# Mutating a nanobody against a Burkholderiales carboxypeptidase regulatory-like domain-containing protein

The target is a carboxypeptidase regulatory-like domain-containing protein from Burkholderiales.

Target sequence: MAPNRRGIRGLAGAMLAAGLLLGSAAQAQSESALPTVQKSGAVEYLSGGIGLDESTAIKSASRHWPLSLVFSVQAAGKAEFASDVKLEIRDAKGAVVLETTASGPFLLAKLAPGSYSLRASLAGKTLDRKVQVKAGSSARVELVWPAGTNQGQS

Starting nanobody, numbered sequentially along the chain: QVQLQESGGGLVQAGGSLRLSCAASGHTSSIETVGWFRQAPGKEREFVGAILVFFNITSYADSVKDRFTISRDNAKNTVYLEMNNLKPEDTAVYYCAAVNEIIYELYKQELYDYWGQGTQVTVSS

Folding the sequences together gives this model.
């Protein structure tokens, strides 16, 4: 393919492919693209977002989840998402309520209202954050590691 | 389908601050990435920084990191470029740009579909 403009959204073949893709992709994206809900103890969570379908589904679902986490690495001029983040969440009493390795750059967790401490590790580098989960709202936390942290990692 | 308008440019002394606004109108709910670029007289347009608006992930050119900050007002469909500790070499026309996709190489101006008309920033020594 030799487009007139390099890297073109000639891939934005929305004009042509839209007809076929709308019929099947719309239904699939709304239901089948969300990663499987898992449990860590009593806490339901999901993680994913490596592909466009999953990331779109997680973005839509996040408004209905009490906690939404995004993992990334600083990179000049680039968006660099991180996966395989080791995550530990503790409640206000210090008890671990969620412990997992996030399979993609996004994680949603169904936490009861309260105060929590997040500890997230990527390639041996740890970030700590505090978050307040409130009834009827969704808390979002962006966890950003310094440039170079994700060496040897996707 | 999307129209972008920059504002907030002007004349400022070195060391000063300005905040630029990029207001989007039209079908704005599809915008995933907003970038800021600048062009000094006689030079190529260059990347300044960008934001993945939903995820609030920002990235900057090395020449402006630590001095410039991009943020979004979710309620107003507006992205800001806060410029601090301005230097004469920051003098340029500043453009905002947008695209309806999450893109990885934020610095590549050819990946952005929508462009504003620009706002002049002049930093006097």
């Amino acid at each position: 393919m030799a487009p007139n403009r390099r890297g073109i959204r000639g891939l934005a073949g929305a004009m042509l492919a839209a007809g076929l893709l709308l019929g099947s992709a719309a239904q699939a994206q709304s239901e089948s693209a969300l990663p499987t809900v898992q449990k860590s103890g009593a806490v339901e969570y999901l993680s994913g977002g490596i592909g466009l379908d999953e990331s779109t589904a997680i973005k839509s679902a996040s408004r209905h989840w009490p906690l939404s986490l995004v993992f990334s690495v600083q990179a000049a001029g680039k968006a660099e998402f991180a996966s395989d983040v080791k995550l530990e969440i503790r409640d206000a009493k210090g008890a671990v309520v969620l412990e997992t390795t996030a399979s993609g750059p996004f994680l949603l967790a169904k936490l009861a209202p309260g105060s929590y401490s997040l500890r997230a590790s990527l390639a041996g580098k740890t970030l700590d954050r505090k978050v307040q989960v409130k009834a009827g709202s969704s808390a979002r936390v962006e966890l950003v590691w310094p440039a170079g942290t994700n060496q040897g990692q996707s | 389908q999307v129209q972008l308008q920059e504002s907030g440019g002007g004349l400022v002394q070195a060391g000063g601050s300005l905040r630029l606004s990029c207001a989007a109108s039209g079908h704005t709910s599809s915008i995933e990435t907003v970038g800021w670029f600048r062009q000094a007289p006689g030079k190529e347009r260059e990347f300044v920084g960008a934001i993945l608006v939903f995820f609030n992930i920002t990235s900057y050119a090395d020449s402006v990191k630590d001095r410039f900050t991009i943020s979004r007002d979710n309620a107003k469909n507006t992205v800001y470029l806060e410029m601090n500790n301005l230097k004469p070499e920051d003098t340029a026309v500043y453009y905002c740009a947008a695209v309806n996709e999450i893109i990885y190489e934020l610095y590549k101006q050819e990946l952005y579909d929508y462009w504003g008309q620009g706002t002049q920033v002049t930093v006097s020594s």

All structures here are predicted, and the binding outcomes are computed from them, not measured.

## 1. I57M, E101W, E105H

Carrying I57M, E101W and E105H, the binder is predicted to bind far more weakly than the template (the best design so far, here the starting nanobody). Its Ile57, in CDR2, rests on the target's Val70 and Phe81, while Glu101 and Glu105 in CDR3 only graze the target. The mutant has no reliable binding pose, so I can't say which mutation does the damage.

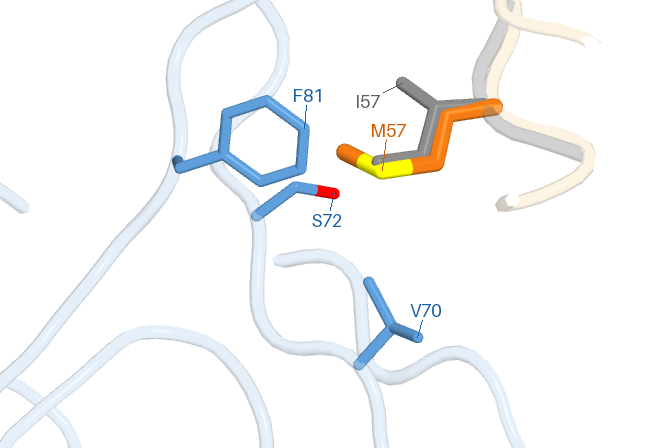
I57M overlaid on the template's pose near target Val70, Ser72 and Phe81, with the old side chain gray, the new one orange and target residues blue. Dashes in these pictures mark polar contacts in a single prediction; the text goes by what most predictions agree on, which may be fewer bonds.

## 2. I103F, Y104R, E105R

The predicted verdict on I103F, Y104R and E105R is a severely impaired binder. In the template's CDR3, Tyr104 forms a backbone hydrogen bond with target Ala79, and its two neighbors make only glancing contact. Arginine could in principle keep that bond, but the mutant finds no convincing pose. Three consecutive substitutions and a big charge shift may unsettle the loop.

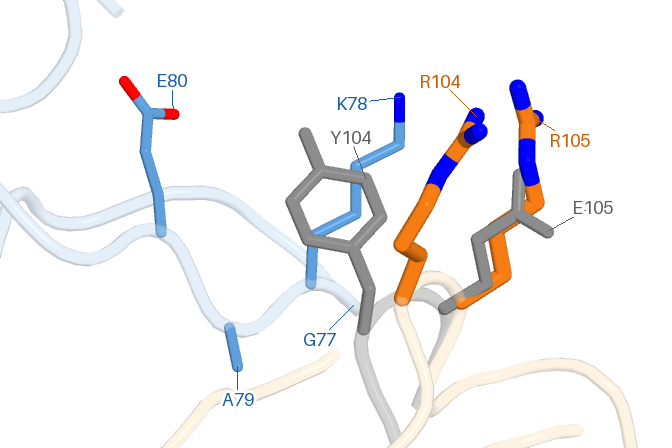
Y104R and E105R overlaid on the template's pose beside target Gly77, Lys78, Ala79 and Glu80.

## 3. S59N, V99E, L106I

For the S59N, V99E, L106I mutant, predicted binding strength shrinks. Binder Ser59 normally hydrogen-bonds to the backbone of target Ala75, Gly77 and Lys78, and binder Leu106 lies along the same loop, bonding to Gly77. The mutant docks differently, and neither Asn59 nor Ile106 holds a lasting contact. Its Glu99 gains a salt bridge to target Lys78, which apparently doesn't make up for the lost grip.

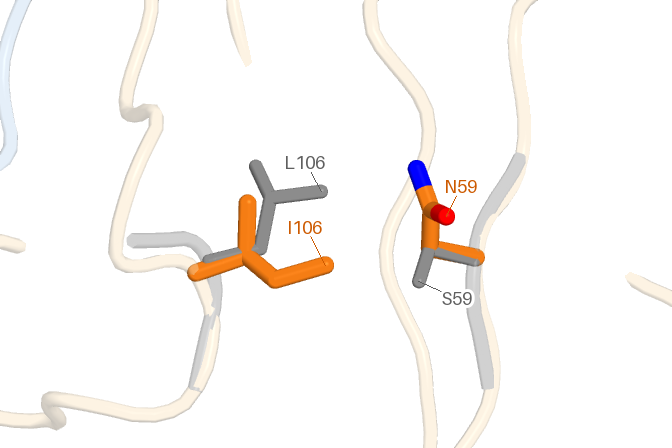
S59N and L106I with the template laid onto the new pose, where no target residue is close enough to draw.

## 4. L52I, F54H, S59G

With the template as the baseline, L52I, F54H and S59G sharply lower predicted affinity. All three replace CDR2 contact residues: Leu52 leans on target Phe81, Phe54 lies against target Lys59 and Arg140, and Ser59 bonds to the target loop. No trustworthy pose emerges. Histidine offers less nonpolar surface and glycine has no hydroxyl, so several losses may add up.

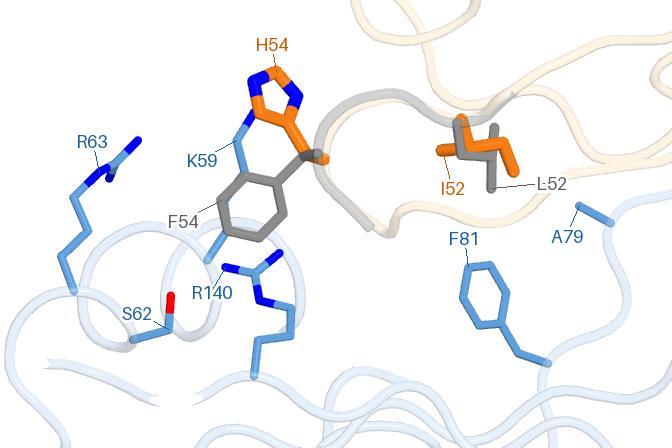
F54H and L52I overlaid on the template's pose near target Lys59, Phe81 and Arg140.

## 5. Y104G, E105D, L111F

When introduced into the template, Y104G, E105D and L111F greatly impair predicted binding. Binder Glu105 and Leu111 only brush the target, whereas Tyr104 pairs with the backbone of target Ala79. Glycine might leave that stretch too flexible, but with no dependable pose for the mutant, that is a guess.

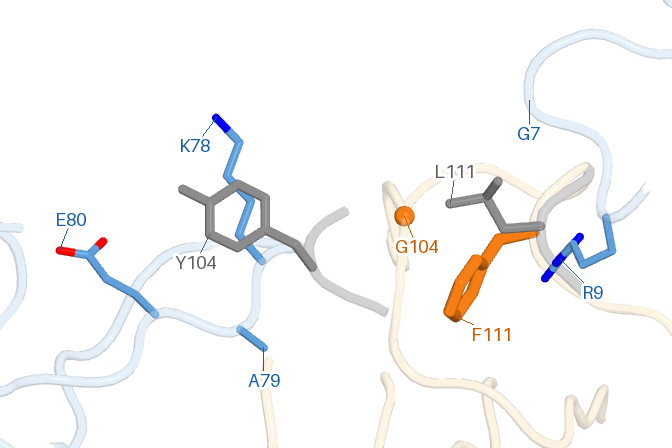
Y104G and L111F overlaid on the template's pose near target Arg9, Lys78 and Ala79.

## 6. E105V, D113Y

Carrying E105V and D113Y, the binder is predicted to be weaker than the template. Its Val105 skims target Gly77, just as the glutamate does. The visible difference is further along CDR3, where Asp113 forms a salt bridge with target Arg9 and the neutral tyrosine makes no lasting contact. That loss is a plausible cause, though it isn't tested alone.

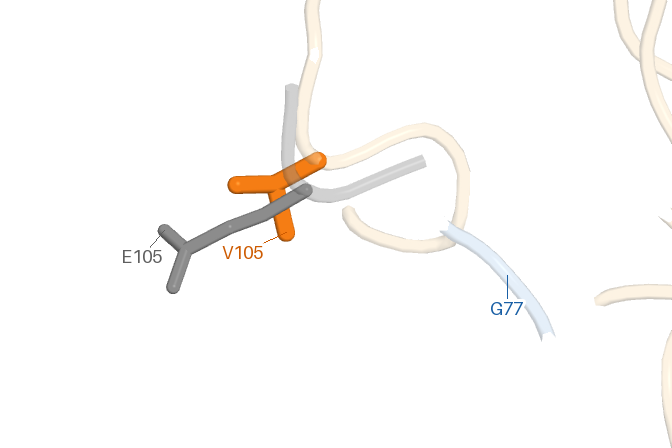
E105V beside target Gly77.

## 7. F55W, I57V, V99T

For F55W, I57V and V99T, the predicted verdict is a much improved binder. Binder Phe55 covers target Val70 and Phe106, and tryptophan keeps both while reaching Lys59 and Arg140. Its larger ring seems suited to a hydrophobic patch bordered by long, basic side chains.

The binder's smaller Val57 keeps target Phe81 but gives up Val70, and Thr99 has no persistent contact. Trp55 is the likeliest contributor, but the mutations come as a set. All three go into the template.

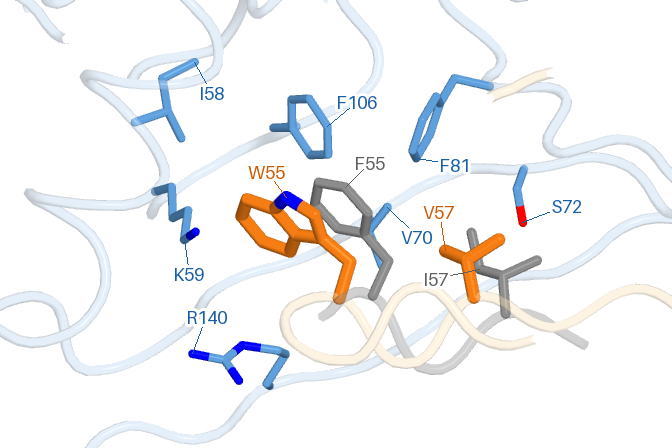
F55W and I57V among target Lys59, Val70, Phe81, Phe106 and Arg140.

## 8. W55S, Y104F, L106F

For the W55S, Y104F, L106F mutant, predicted binding strength falls steeply. Serine removes the broad ring the binder lays over target Val70 and Phe106. In CDR3, Tyr104, now touching target Ile8 and Phe81, loses its hydroxyl, and Leu106 becomes bulkier beside target Lys78 and Ala79. I suspect the missing tryptophan most, but there is no reliable pose to check.

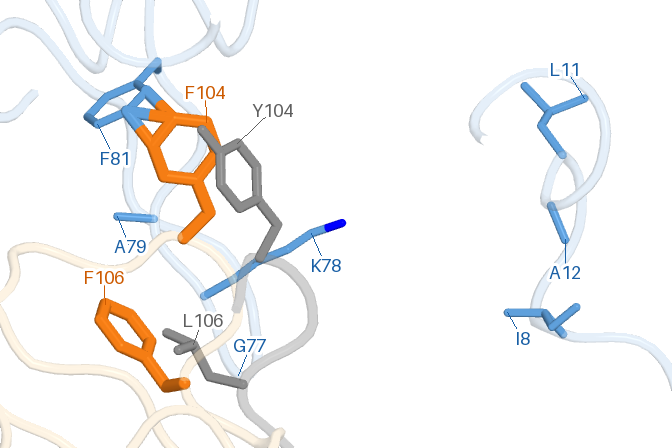
Y104F and L106F near target Ile8, Gly77, Lys78, Ala79 and Phe81.

## 9. S59E, Y104S, L111P

Against the template, S59E, Y104S and L111P lower predicted affinity by a wide margin, and the pose becomes uncertain. Glutamate is probably too long to reproduce binder Ser59's close bonds to the target backbone. Serine at 104 removes the ring that meets target Phe81. Binder Leu111 has no regular contact, though proline could still distort CDR3.

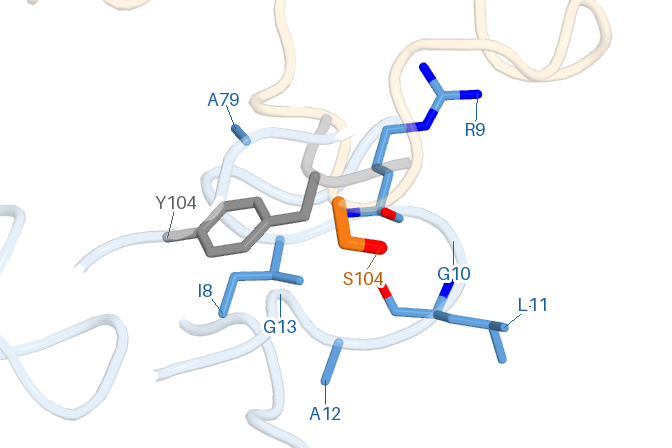
Y104S overlaid on the template's pose near target Ile8, Arg9 and Ala79.

## 10. N100H, I102E

Introducing N100H and I102E improves predicted binding. Neither CDR3 position holds a steady contact in the template, and His100 still doesn't. Glu102, however, forms a salt bridge with target Lys59, which already pairs with binder Glu32. Placing another acid by that lysine is a reasonable explanation for the gain.

Elsewhere, binder Tyr104 settles against target Ala79, while binder Val57 leaves Phe81. Both mutations are carried forward.

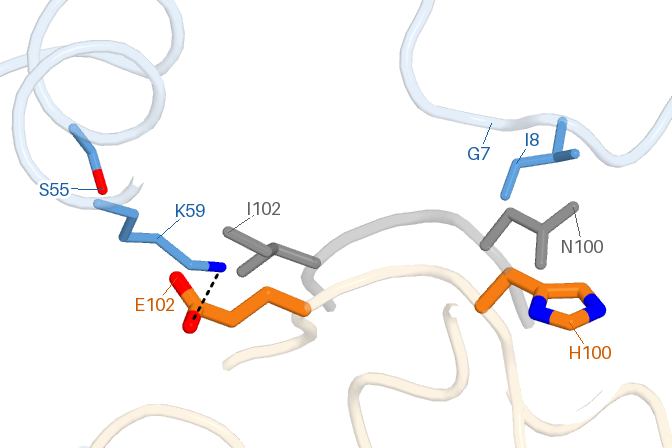
I102E and N100H with target Gly7, Ile8, Ser55 and Lys59.

## 11. S30T, F54K, H100W

Carrying S30T, F54K and H100W, the binder is predicted to be far weaker than the template. Its Ser30 and His100 have no stable contacts, but Phe54 sits against target Lys59 and Arg140. A lysine there swaps the ring for a positive charge between two others. Repulsion is plausible, although the mutant gives no credible pose to confirm it.

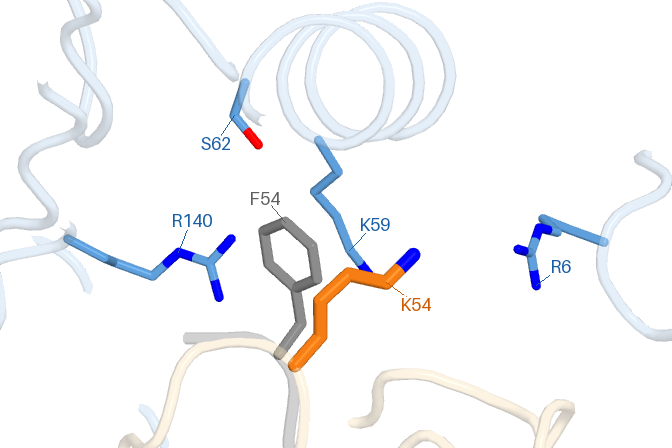
F54K overlaid on the template's pose near target Lys59, Ser62 and Arg140.

## 12. S30T, L106Y

The predicted verdict on S30T and L106Y is an impaired binder. Its Thr30 stays out of contact, and Tyr106 keeps the backbone bond to target Gly77 and lies along the loop. The losses are elsewhere: binder Leu52 leaves target Ala79 and Phe81, and framework Tyr60 loses its backbone bond to Gly77. Binder Val57 does pick up target Glu142. The larger ring may nudge the binder out of its seat.

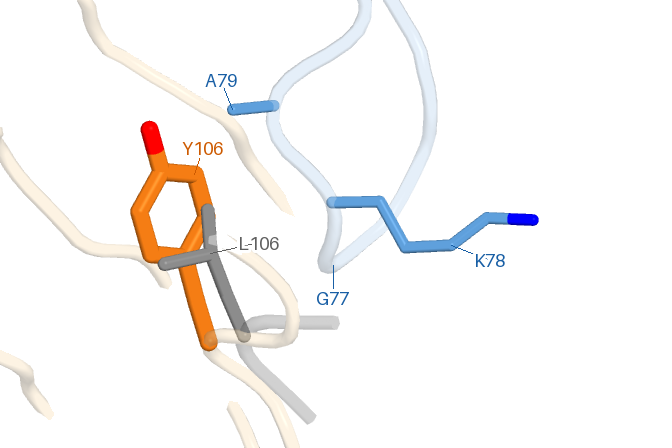
L106Y against target Gly77, Lys78 and Ala79.

## 13. L52W, W55M, H100Y

For the L52W, W55M, H100Y mutant, predicted binding strength drops heavily, and no dependable pose remains. Tryptophan may be too large where binder Leu52 fits against target Ala79 and Phe81. Methionine at 55 is hydrophobic but lacks the flat face that covers target Val70 and Phe106. Binder His100 has no regular contact to lose.

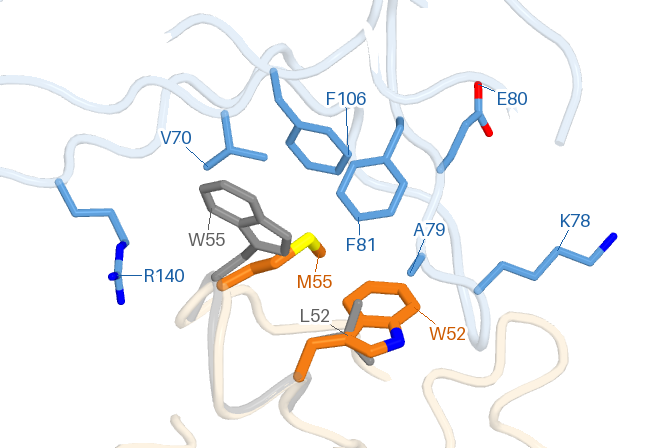
W55M and L52W overlaid on the template's pose near target Val70, Ala79, Phe81 and Phe106.

## 14. F54Y, T58K, E101R

With the template as the baseline, F54Y, T58K and E101R raise predicted affinity. Binder Tyr54 keeps the phenylalanine's packing against target Lys59 and Arg140 and extends to Arg63. It also hydrogen-bonds to Ser62, Arg140 and the Lys59 backbone. A ring tipped with a hydroxyl seems well matched to this polar edge of the target helix.

Binder Lys58 and Arg101 make no lasting contact, though indirect effects remain possible. All three join the template.

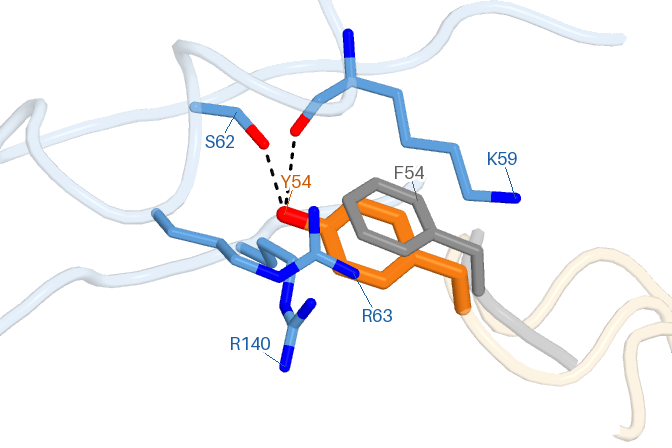
F54Y among target Lys59, Ser62, Arg63 and Arg140.

## 15. Y104M, L106I

When introduced into the template, Y104M and L106I strongly impair predicted binding. Both binder residues keep their backbone bonds, and Met104 still touches target Ala79 and Phe81. Ile106 shifts its packing from target Ala79 to Gly77, and binder Tyr107 loses target Lys78. Side-chain shape may matter here, but such modest contact changes don't explain so large a drop.

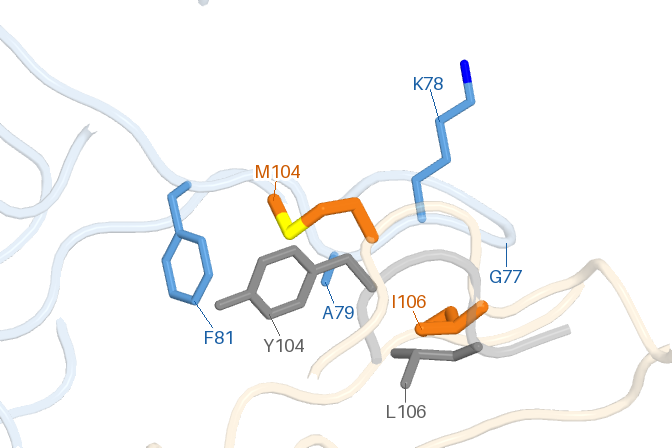
Y104M and L106I along target Gly77, Lys78, Ala79 and Phe81.

## 16. V57W, E105N, L106V

Carrying V57W, E105N and L106V, the binder is predicted to be much weaker than the template and has no reliable pose. Its Val57 now rests on target Val70, where tryptophan could crowd the interface. Valine shortens the reach of binder position 106 toward target Lys78 and Ala79, while Glu105 has little contact to lose.

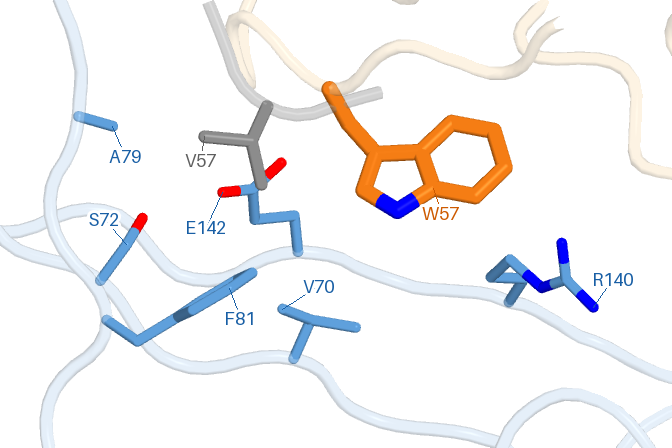
V57W near target Val70, Ser72, Phe81 and Glu142.

## 17. Y54F, E102L

For Y54F and E102L, the predicted verdict is a weaker binder. Binder Phe54 keeps its packing on target Lys59 and Arg140 and a backbone bond to Arg140, but loses Ser62, Arg63 and the bond to Lys59. Leu102 cannot form the salt bridge to that lysine.

Binder Tyr104 also loses its packing on target Ala79, and binder Arg72 approaches the like-charged target Arg140. The result supports keeping the hydroxyl and the acid, without separating their contributions.

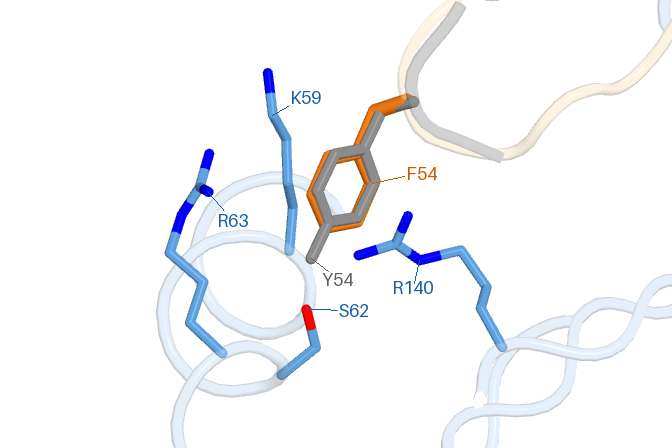
Y54F beside target Lys59, Ser62, Arg63 and Arg140.

## 18. E32Q, V57S, Y104V

For the E32Q, V57S, Y104V mutant, predicted binding strength shrinks greatly. In CDR1, Gln32 reduces the salt bridge with target Lys59 to a hydrogen bond. Binder Ser57 trades packing on target Val70 for a hydrogen bond to Glu142, while binder Asn56 loses its hold on that glutamate. Val104 keeps its backbone bond to target Ala79 but no longer packs there or on Phe81. The new polar bonds appear to be poor compensation.

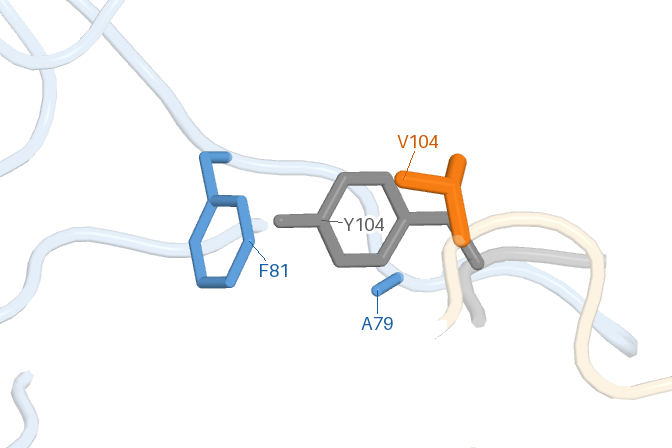
Y104V beside target Ala79 and Phe81.

## The final design and what this target wants

The best design is mutant 14, which is predicted to bind far better than the start and has a confidently modelled interface. It carries F54Y, F55W, I57V, T58K, V99T, N100H, E101R and I102E.

Final sequence: QVQLQESGGGLVQAGGSLRLSCAASGHTSSIETVGWFRQAPGKEREFVGAILVYWNVKSYADSVKDRFTISRDNAKNTVYLEMNNLKPEDTAVYYCAATHREIYELYKQELYDYWGQGTQVTVSS

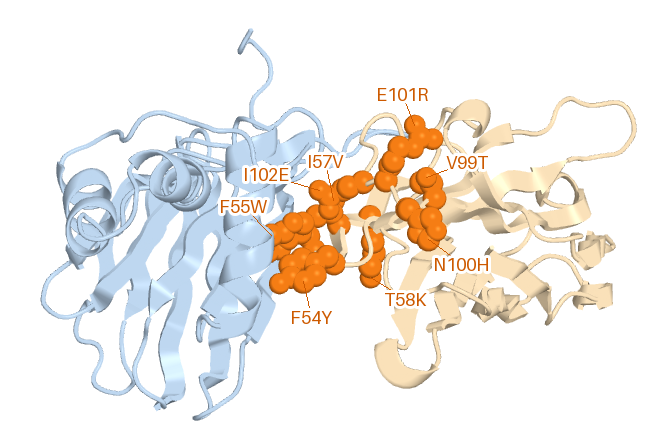
The final complex, with the target pale blue, the binder pale orange and side chains that differ from the start as orange spheres.

Every mutant combines mutations, so these preferences are inferences. In CDR2, the predictions favor tryptophan at binder position 55, over target Val70 and Phe106, and tyrosine at 54, where it can both pack and hydrogen-bond around target Lys59, Ser62 and Arg140. They favor modest aliphatic side chains at 52 and 57, with Asn56 meeting target Glu142. Target Lys59 is best served by acids at binder positions 32 and 102.

The target loop from Ala75 to Ala79 is held largely through its backbone, by binder Ser59, Tyr60, Tyr104, Leu106 and Tyr107, with framework Phe47 against Gly77. Every mutant that replaces Ser59, Tyr104 or Leu106 is predicted to bind worse, even when the swap looks conservative.

The predictions therefore favor leaving those loop-binding residues alone, and avoiding a positive charge at binder position 54, a smaller side chain at 55, bulky rings at 52 or 57, and neutral replacements for the acids facing target Lys59.